The target was the Rieske iron-sulfur subunit of the cytochrome bc1 complex from Actinomycetota.

Target sequence: MSLSSAPEESPGGVSLSRRQLLAAGAAGAASAAAVAAGTAEAGRVSGYPRLRIIQLSKLQRNKAVKFNYPLEKQPNVLVDFGRPVPAGVGPNRSIVAYSRLCQHMGCEVEYRPFARELNCPCHQTRYDPERKGSIIQGVAMQPLPRVLLEVRRGAVWAVGIDGLIYGYRSNLTPGDPVGG

Starting binder: QDFDEDIDLSDYDEFIYDEKNNHLIAIDEDGEEDRFPVSGAVIDLSTNELIFTDRDGTLWRYTKQ

Folding the sequences together gives this model.
């Protein structure tokens, strides 16, 4: 009845996973009133997976860490600023993460470490990850959705999304054809 | 995003591979799910082994005792 783990090399296979079927009740997924119907309690995040992003000891200050969450086609970026920032987690309240899909047309934004900004290459929207993903300049109308983070077991974990990721009716449902 | 030697999988009772999202799902005794990004996994019940490749391409083998 003992468990052990060790890294080794071998090709992997596949088994089916279980997935929670409950829809998320997070505000901002559609009109706020309509979205609340499923798990209809203010402030509660349900159905979001807990995904390990990176060990705290591997973080480098001001270096972007890219990850996909909650779904494979939903790119995000994590940055540790090394000092307290709004919504920051971790020992210095300094770690934040944001969606990389621009709120204007869904182009992938890139982190610019010198400016400490997230920049959209398509129409040059600039977002401030040190101010909850707010727009510094550009054509987008909404801040970047924020990845909710938890520090646990010495690592940073994604545990939810605040906001609606560009192009989705729900952050937990794969994208469908437009109009579909 | 890589695994390292500080990840202790011995706290989990069950493992499932979510191929659609490339997640290894580890389930504890309370039914709580922790997910790890991987690029592939095999769960061999006959040998009690979990073999998976992390997103950096490193292969890991875990034996449930």
């Amino acid at each position: 009845m003992s468990l052990s783990s060790a890294p080794e090399e071998s090709p992997g296979g596949v088994s089916l996973s279980r997935r929670q079927l409950l829809a998320a009740g997070a505000a901002g997924a559609a009109s706020a009133a309509a979205v609340a119907a499923g798990t209809a309690e203010a402030g509660r995040v349900s159905g979001y997976p807990r995904l390990r992003i990176i060990q705290l000891s591997k973080l480098q200050r001001n270096k972007a860490v890219k990850f996909n969450y909650p779904l494979e086609k939903q790119p995000n970026v994590l940055v540790d600023f090394g000092r307290p920032v709004p919504a920051g987690v971790g020992p210095n309240r300094s770690i934040v993460a944001y969606s990389r899909l621009c709120q204007h047309m869904g182009c992938e934004v890139e982190y610019r470490p010198f400016a400490r900004e997230l920049n959209c290459p398509c129409h040059q929207t600039r977002y401030d990850p040190e101010r909850k993903g707010s727009i510094i300049q550009g054509v987008a109308m909404q801040p970047l959705p924020r990845v909710l983070l938890e520090v646990r077991r010495g690592a940073v974990w994604a545990v939810g999304i605040d906001g609606l990721i560009y192009g989705y009716r729900s952050n937990l449902t794969p994208g469908d054809p437009v109009g579909g | 995003q890589d695994f390292d030697e500080d990840i202790d999988l011995s706290d989990y009772d069950e493992f499932i591979y979510d191929e659609k999202n490339n997640h290894l799902i580890a389930i504890d005794e309370d039914g709580e799910e922790d997910r790890f990004p991987v690029s592939g996994a095999v769960i061999d019940l006959s040998t009690n082994e979990l073999i998976f490749t992390d997103r950096d391409g490193t292969l890991w083998r875990y034996t449930k005792q």

All structures and binding outcomes here were computed predictions, not measurements.

## Design 1

Alanine in place of binder Asp8, aspartate in place of Glu14 and glutamate in place of Gln65 were a predicted loss against the parent, the best design so far (here the starting binder). None of the old residues had steadily touched the target, and Ala8 only grazed target Leu22. The binder shifted, but contacts offered no explanation.

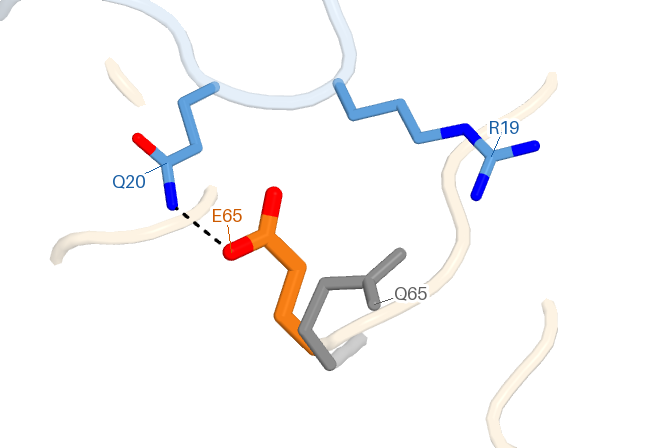
Glutamate in place of Gln65 near target Arg19 and Gln20, with the old side chain gray, the new orange and the target blue. The close-ups each come from a single predicted structure, whose polar contacts are dashed; the text goes by what most predictions agree on, which may be fewer bonds.

## Design 2

Introduced into the parent's loops, valine in place of Ile7, glutamate in place of Asp11 and proline in place of Leu45 produced a predicted gain. The smaller Val7 made less contact with target Arg52, Glu11 preserved the salt bridge to target Arg153, and position 45 stayed off the interface. No swap could be credited alone, but all were carried forward.

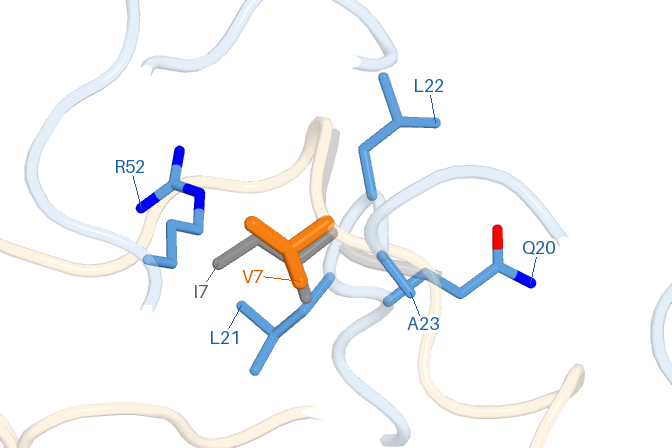
Valine in place of Ile7, with target Gln20, Leu21, Leu22, Ala23 and Arg52.

## Design 3

With tryptophan in place of Phe3 and tyrosine in place of Arg35, the modelled interaction lost much of the parent's strength. No reliable binding arrangement emerged. Phe3 had lacked steady contacts, whereas Arg35, in the binder's third strand, had lain against target Pro49 and Leu51 and formed backbone hydrogen bonds with target Arg50 and Arg52. A bulky ring may have disturbed that pairing.

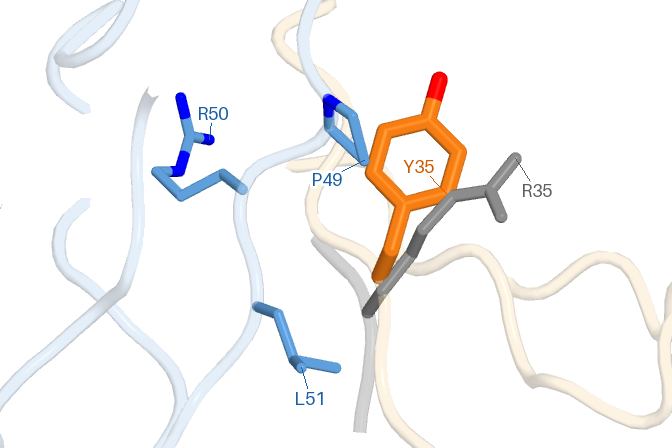
Tyrosine in place of Arg35, laid onto the parent's pose beside target Pro49, Arg50 and Leu51.

## Design 4

After arginine in place of Tyr62 and glutamate in place of Gln65, predicted affinity stood far below the parent's. Both positions, previously without steady contacts, reached the target's N-terminus: Arg62 brushed Met1 and Leu3, and Glu65 made a backbone hydrogen bond to Ser2. Removing an aromatic ring from the sixth strand may have unsettled the binder's fold.

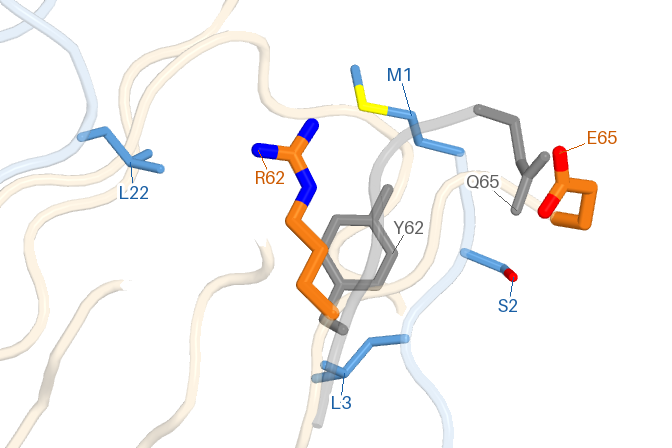
Arginine in place of Tyr62 and glutamate in place of Gln65, with target Met1, Ser2, Leu3 and Leu22.

## Design 5

Following asparagine in place of Asp2 and isoleucine in place of Phe52, the target was expected to be bound better than by the parent. Asp2's backbone hydrogen bond to target Arg52 gave way to light contact with Arg52 and Ile53, while position 52 remained off the interface. Binder Gln1 gained a hydrogen bond to the backbone of target Asn68, and binder Pro37 left target Leu51. The repositioned N-terminus may have helped, and this design became the parent.

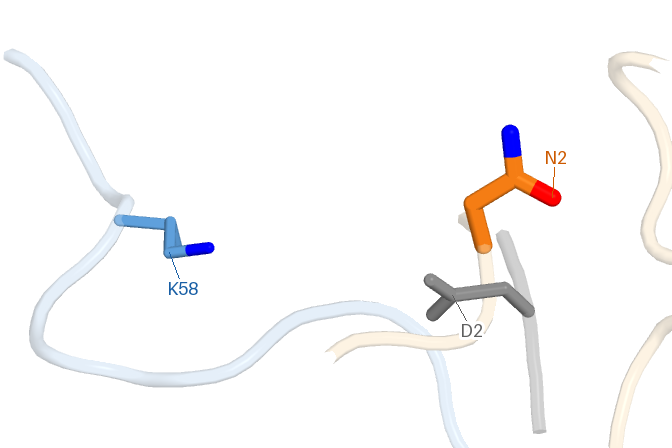
Asparagine in place of Asp2, with target Lys58.

## Design 6

In the binder's second strand and a later loop, lysine in place of Asn22 and threonine in place of Arg55 greatly weakened predicted binding. Asn22 had hydrogen-bonded to target Glu72, and Arg55 had formed a salt bridge with it. Neither replacement held a contact, and the binder docked differently. Despite its suitable charge, lysine did not take over, suggesting that placement mattered too.

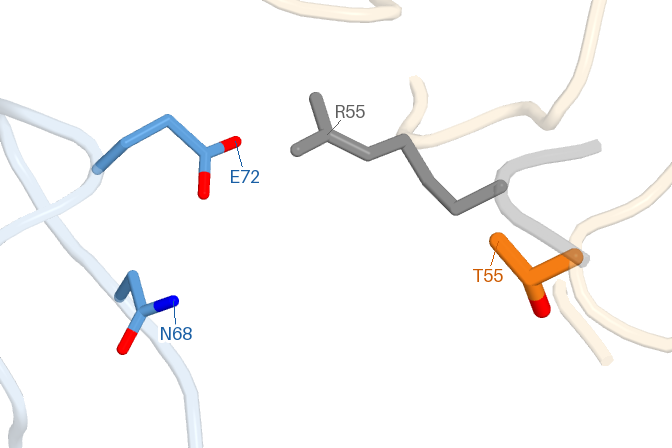
Threonine in place of Arg55, with target Asn68 and Glu72.

## Design 7

Tryptophan in place of each of Asp6, Glu33 and Asn48 was a loss for predicted binding. Trp6 kept the contact with target Gln55 and added Lys58, Trp33 merely skimmed target Arg50 as before, and Trp48 reached target Leu16. The added packing may not have repaid the removal of acidic groups facing a basic surface.

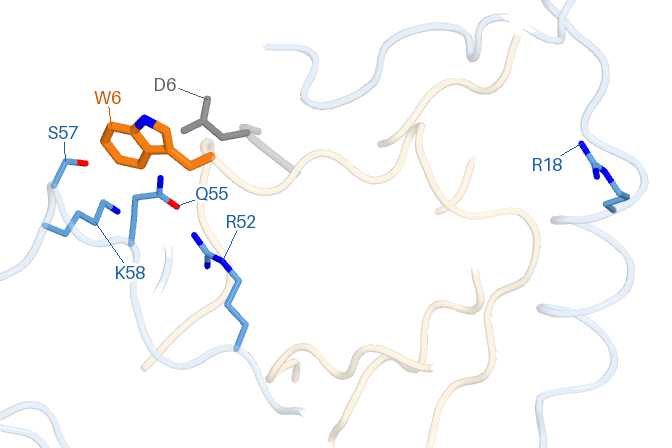
Tryptophan in place of Asp6, with target Arg18, Arg52, Gln55, Ser57 and Lys58.

## Design 8

Introduced into the parent's strands, asparagine in place of Tyr17, lysine in place of Leu59 and serine in place of Arg61 produced no net change in predicted binding. Only Tyr17 had touched the target, faintly at Leu3, and no replacement made steady contact. Binder Asn21 lost target Leu71 and Glu72, perhaps offset by binder Tyr12 settling against target Arg153. The parent was retained.

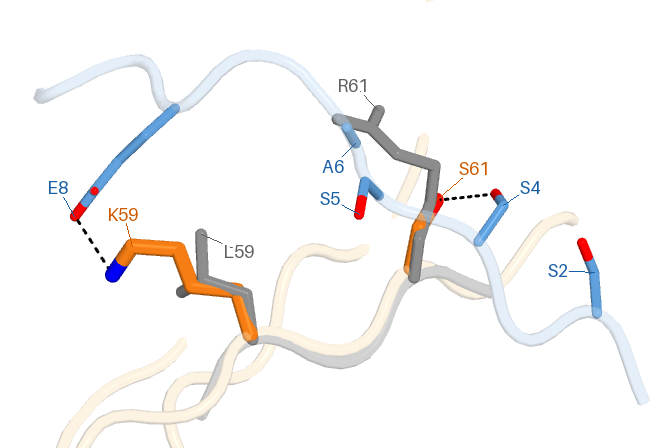
Serine in place of Arg61 and lysine in place of Leu59, with target Ser2, Ser4, Ser5, Ala6 and Glu8.

## Design 9

With lysine in place of Arg55, proline in place of Leu59 and glutamate in place of Lys64, the modelled interaction lost strength against the parent. Lys55 preserved the salt bridge to target Glu72, while Glu64 gave up a faint contact with target Val14. Binder Asn21 lost target Leu71 and Glu72, and binder Arg35 left target Pro49, although Tyr12 and Asp28 reached target Arg153. Proline, lacking an amide hydrogen, may have distorted the sixth strand.

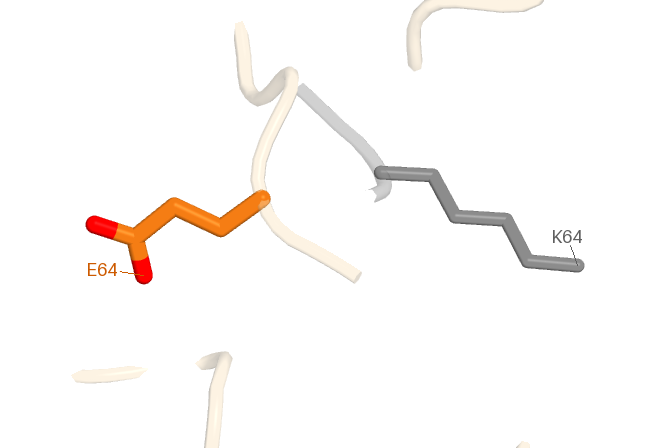
Glutamate in place of Lys64, with no target residue close enough to draw.

## Design 10

After leucine in place of Gln1, isoleucine in place of Ser10 and tyrosine in place of Glu33, computed affinity stood far below the parent's. Leu1 lay against target Ile53 and Phe67, but its hydrocarbon side chain could not replace Gln1's hydrogen bond to target Asn68. Position 10 traded packing on target Leu16 for a glancing contact with Arg18, and Tyr33 still only skimmed target Arg50. Losing polar groups plausibly contributed.

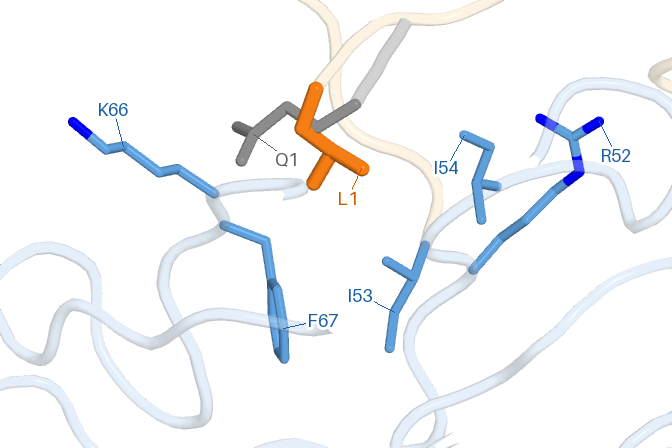
Leucine in place of Gln1, with target Arg52, Ile53, Ile54, Lys66 and Phe67.

## Design 11

Following methionine in place of Leu59, leucine in place of Tyr62 and serine in place of Thr63, the target was expected to be bound far worse than by the parent. Leu62 sat more firmly on target Leu16, while Met59 and Ser63 made only faint contacts. At the binder's other end, Gln1 lost target Phe67 and Asn68, and Asp4 lost its salt bridge to target Arg52. As in design 4, Tyr62 may have been needed to support the fold.

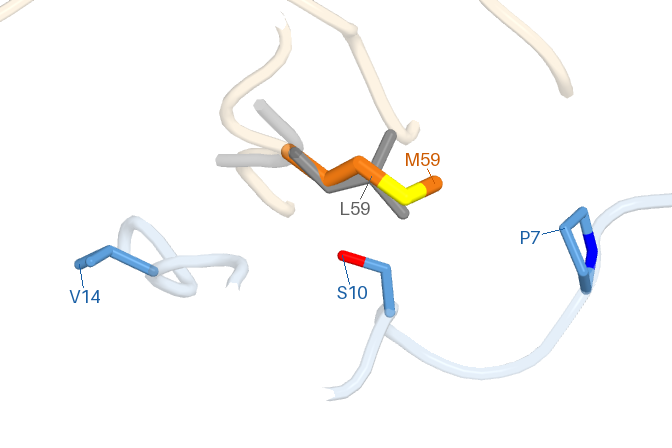
Methionine in place of Leu59, with target Pro7, Ser10 and Val14.

## Design 12

In the binder's opening loop and first strand, isoleucine in place of Asp6, alanine in place of Val7 and glutamate in place of Asp18 weakened predicted binding. Position 6 lost target Gln55, and position 18 stayed out of contact. Val7 had by now settled against target Arg52, which alanine scarcely reached. The binder adopted a different pose, perhaps because the loop had lost its grip.

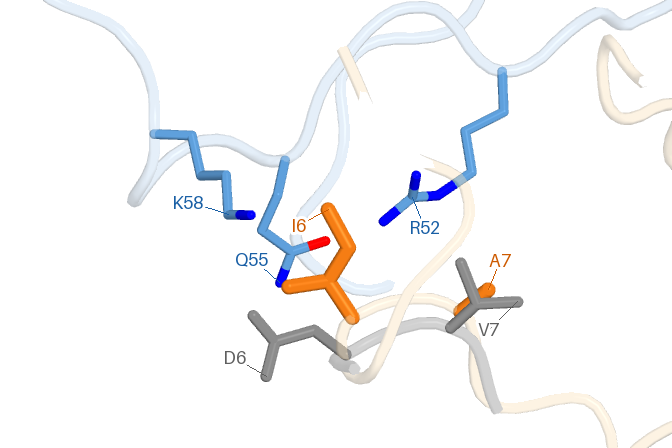
Isoleucine in place of Asp6 and alanine in place of Val7, with target Arg52, Gln55 and Lys58.

## Design 13

Threonine in place of both Val42 and Arg55 was a predicted loss. Position 42 gave up only a faint contact with target Leu3, but short, neutral Thr55 again forfeited the salt bridge to target Glu72, the likelier cause. Binder Gln1 also lost target Phe67 and Asn68, and binder Asp4 lost target Arg52.

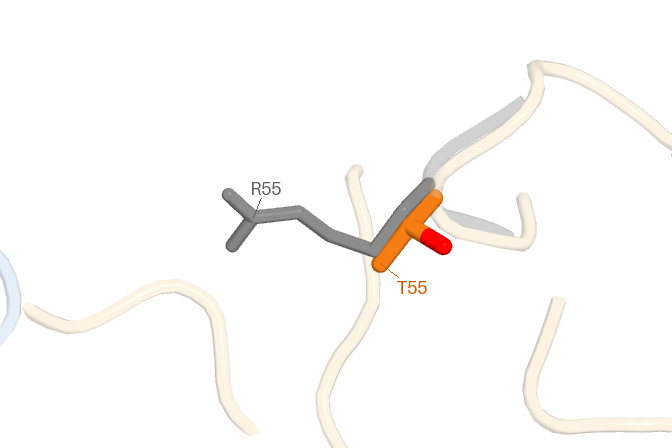
Threonine in place of Arg55, with no target residue close enough to draw.

## Design 14

Introduced into the parent, arginine in place of Glu5, isoleucine in place of Val7 and lysine in place of Arg35 produced a large predicted loss. Lys35 preserved the strand's packing and backbone bonds, and Ile7 still lay against target Arg52. Binder Gln1 lost its bond to target Asn68, but contacts explained little else. Position 5 had no steady partner, though reversing its charge may have repelled this basic face.

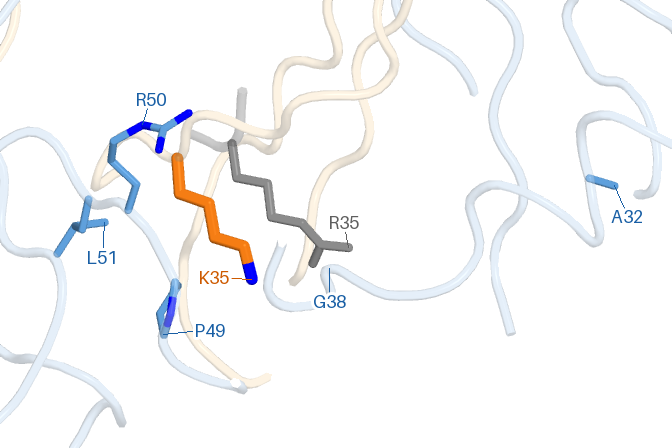
Lysine in place of Arg35, with target Ala32, Gly38, Pro49, Arg50 and Leu51.

## Design 15

With alanine in place of Lys20, threonine in place of Val42 and lysine in place of Thr58, the modelled interaction gained strength over the parent. Position 20 still just brushed target Glu72, Thr42 no longer grazed target Leu3, and position 58 made no steady contact. The pose shifted, but these contacts did not explain the gain. All three swaps were carried forward, and the presence of Thr42 strengthened the suspicion that Thr55 had hurt design 13.

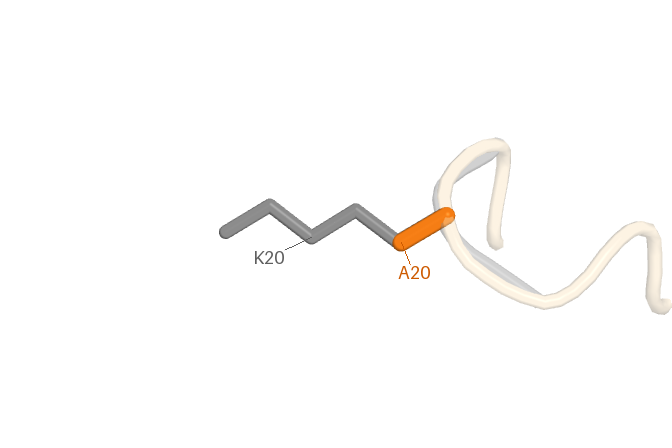
Alanine in place of Lys20, with no target residue close enough to draw.

## Design 16

After aspartate in place of Phe3, tryptophan in place of Glu11 and isoleucine in place of Arg35, predicted affinity stood far below the parent's. Asp3 only grazed target Met1, and Ile35 kept the strand's contacts. Trp11 rested against target Arg153 but could not form a salt bridge, while binder Asp4 and Val7 both lost target Arg52. Loosening the loop's hold on these arginines probably contributed.

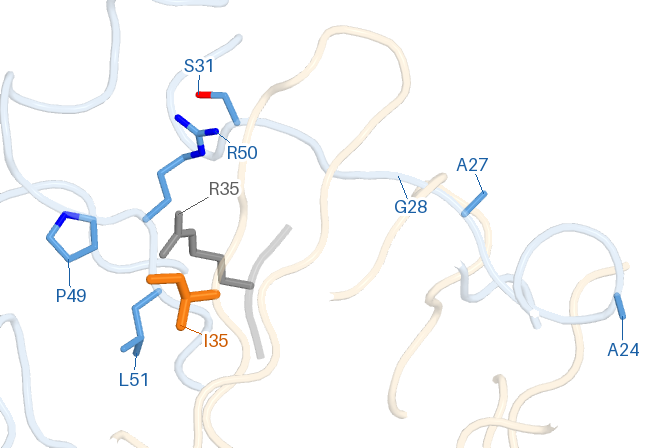
Isoleucine in place of Arg35, with target Ala24, Ala27, Gly28, Ser31, Pro49, Arg50 and Leu51.

## What the target wanted

Design 15 was the best overall, combining the swaps of designs 2, 5 and 15. It had a confidently modelled interface and was predicted to bind far better than the starting binder.

Final binder: QNFDEDVDLSEYDEFIYDEANNHLIAIDEDGEEDRFPVSGATIDPSTNELIITDRDGKLWRYTKQ

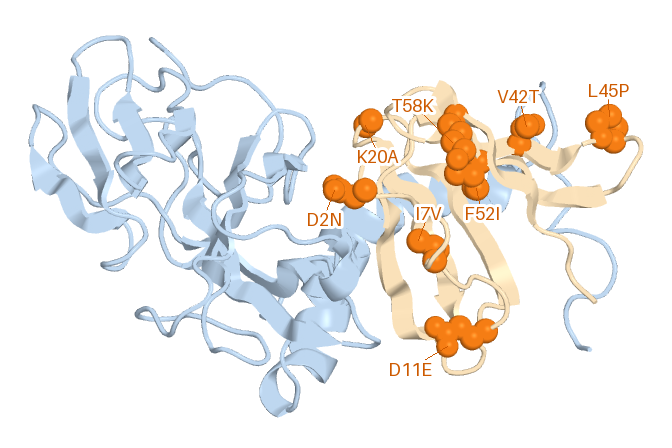
The final complex, with the target pale blue, the binder pale orange and side chains differing from the start as orange spheres.

The predictions favored a central strand paired with the target's backbone. There, binder Asp34 formed salt bridges with target Arg50, Arg152 and Arg153, Arg35 lay against target Pro49 and Leu51, and aromatic Phe36 met target Arg52 and Trp157. Binder His23 also covered Leu51.

They favored an acidic opening loop, with binder Asp4, Glu5 and Glu11 facing target Arg52, Lys58 and Arg153 respectively. Asp6 rested on target Gln55, a branched hydrophobic residue at position 7 met Arg52, and Tyr12 hydrogen-bonded to Arg153. Target Glu72 called for the opposite chemistry: hydrogen-bond donors at binder positions 21 and 22, and a long, positive side chain at 55.

Designs fared worse in the predictions when they traded the loop's acids for hydrophobic or basic residues, or replaced Arg35, Arg55 or Tyr62, although these swaps always came with others. Extra packing on the target's N-terminal stretch did not make up for such changes.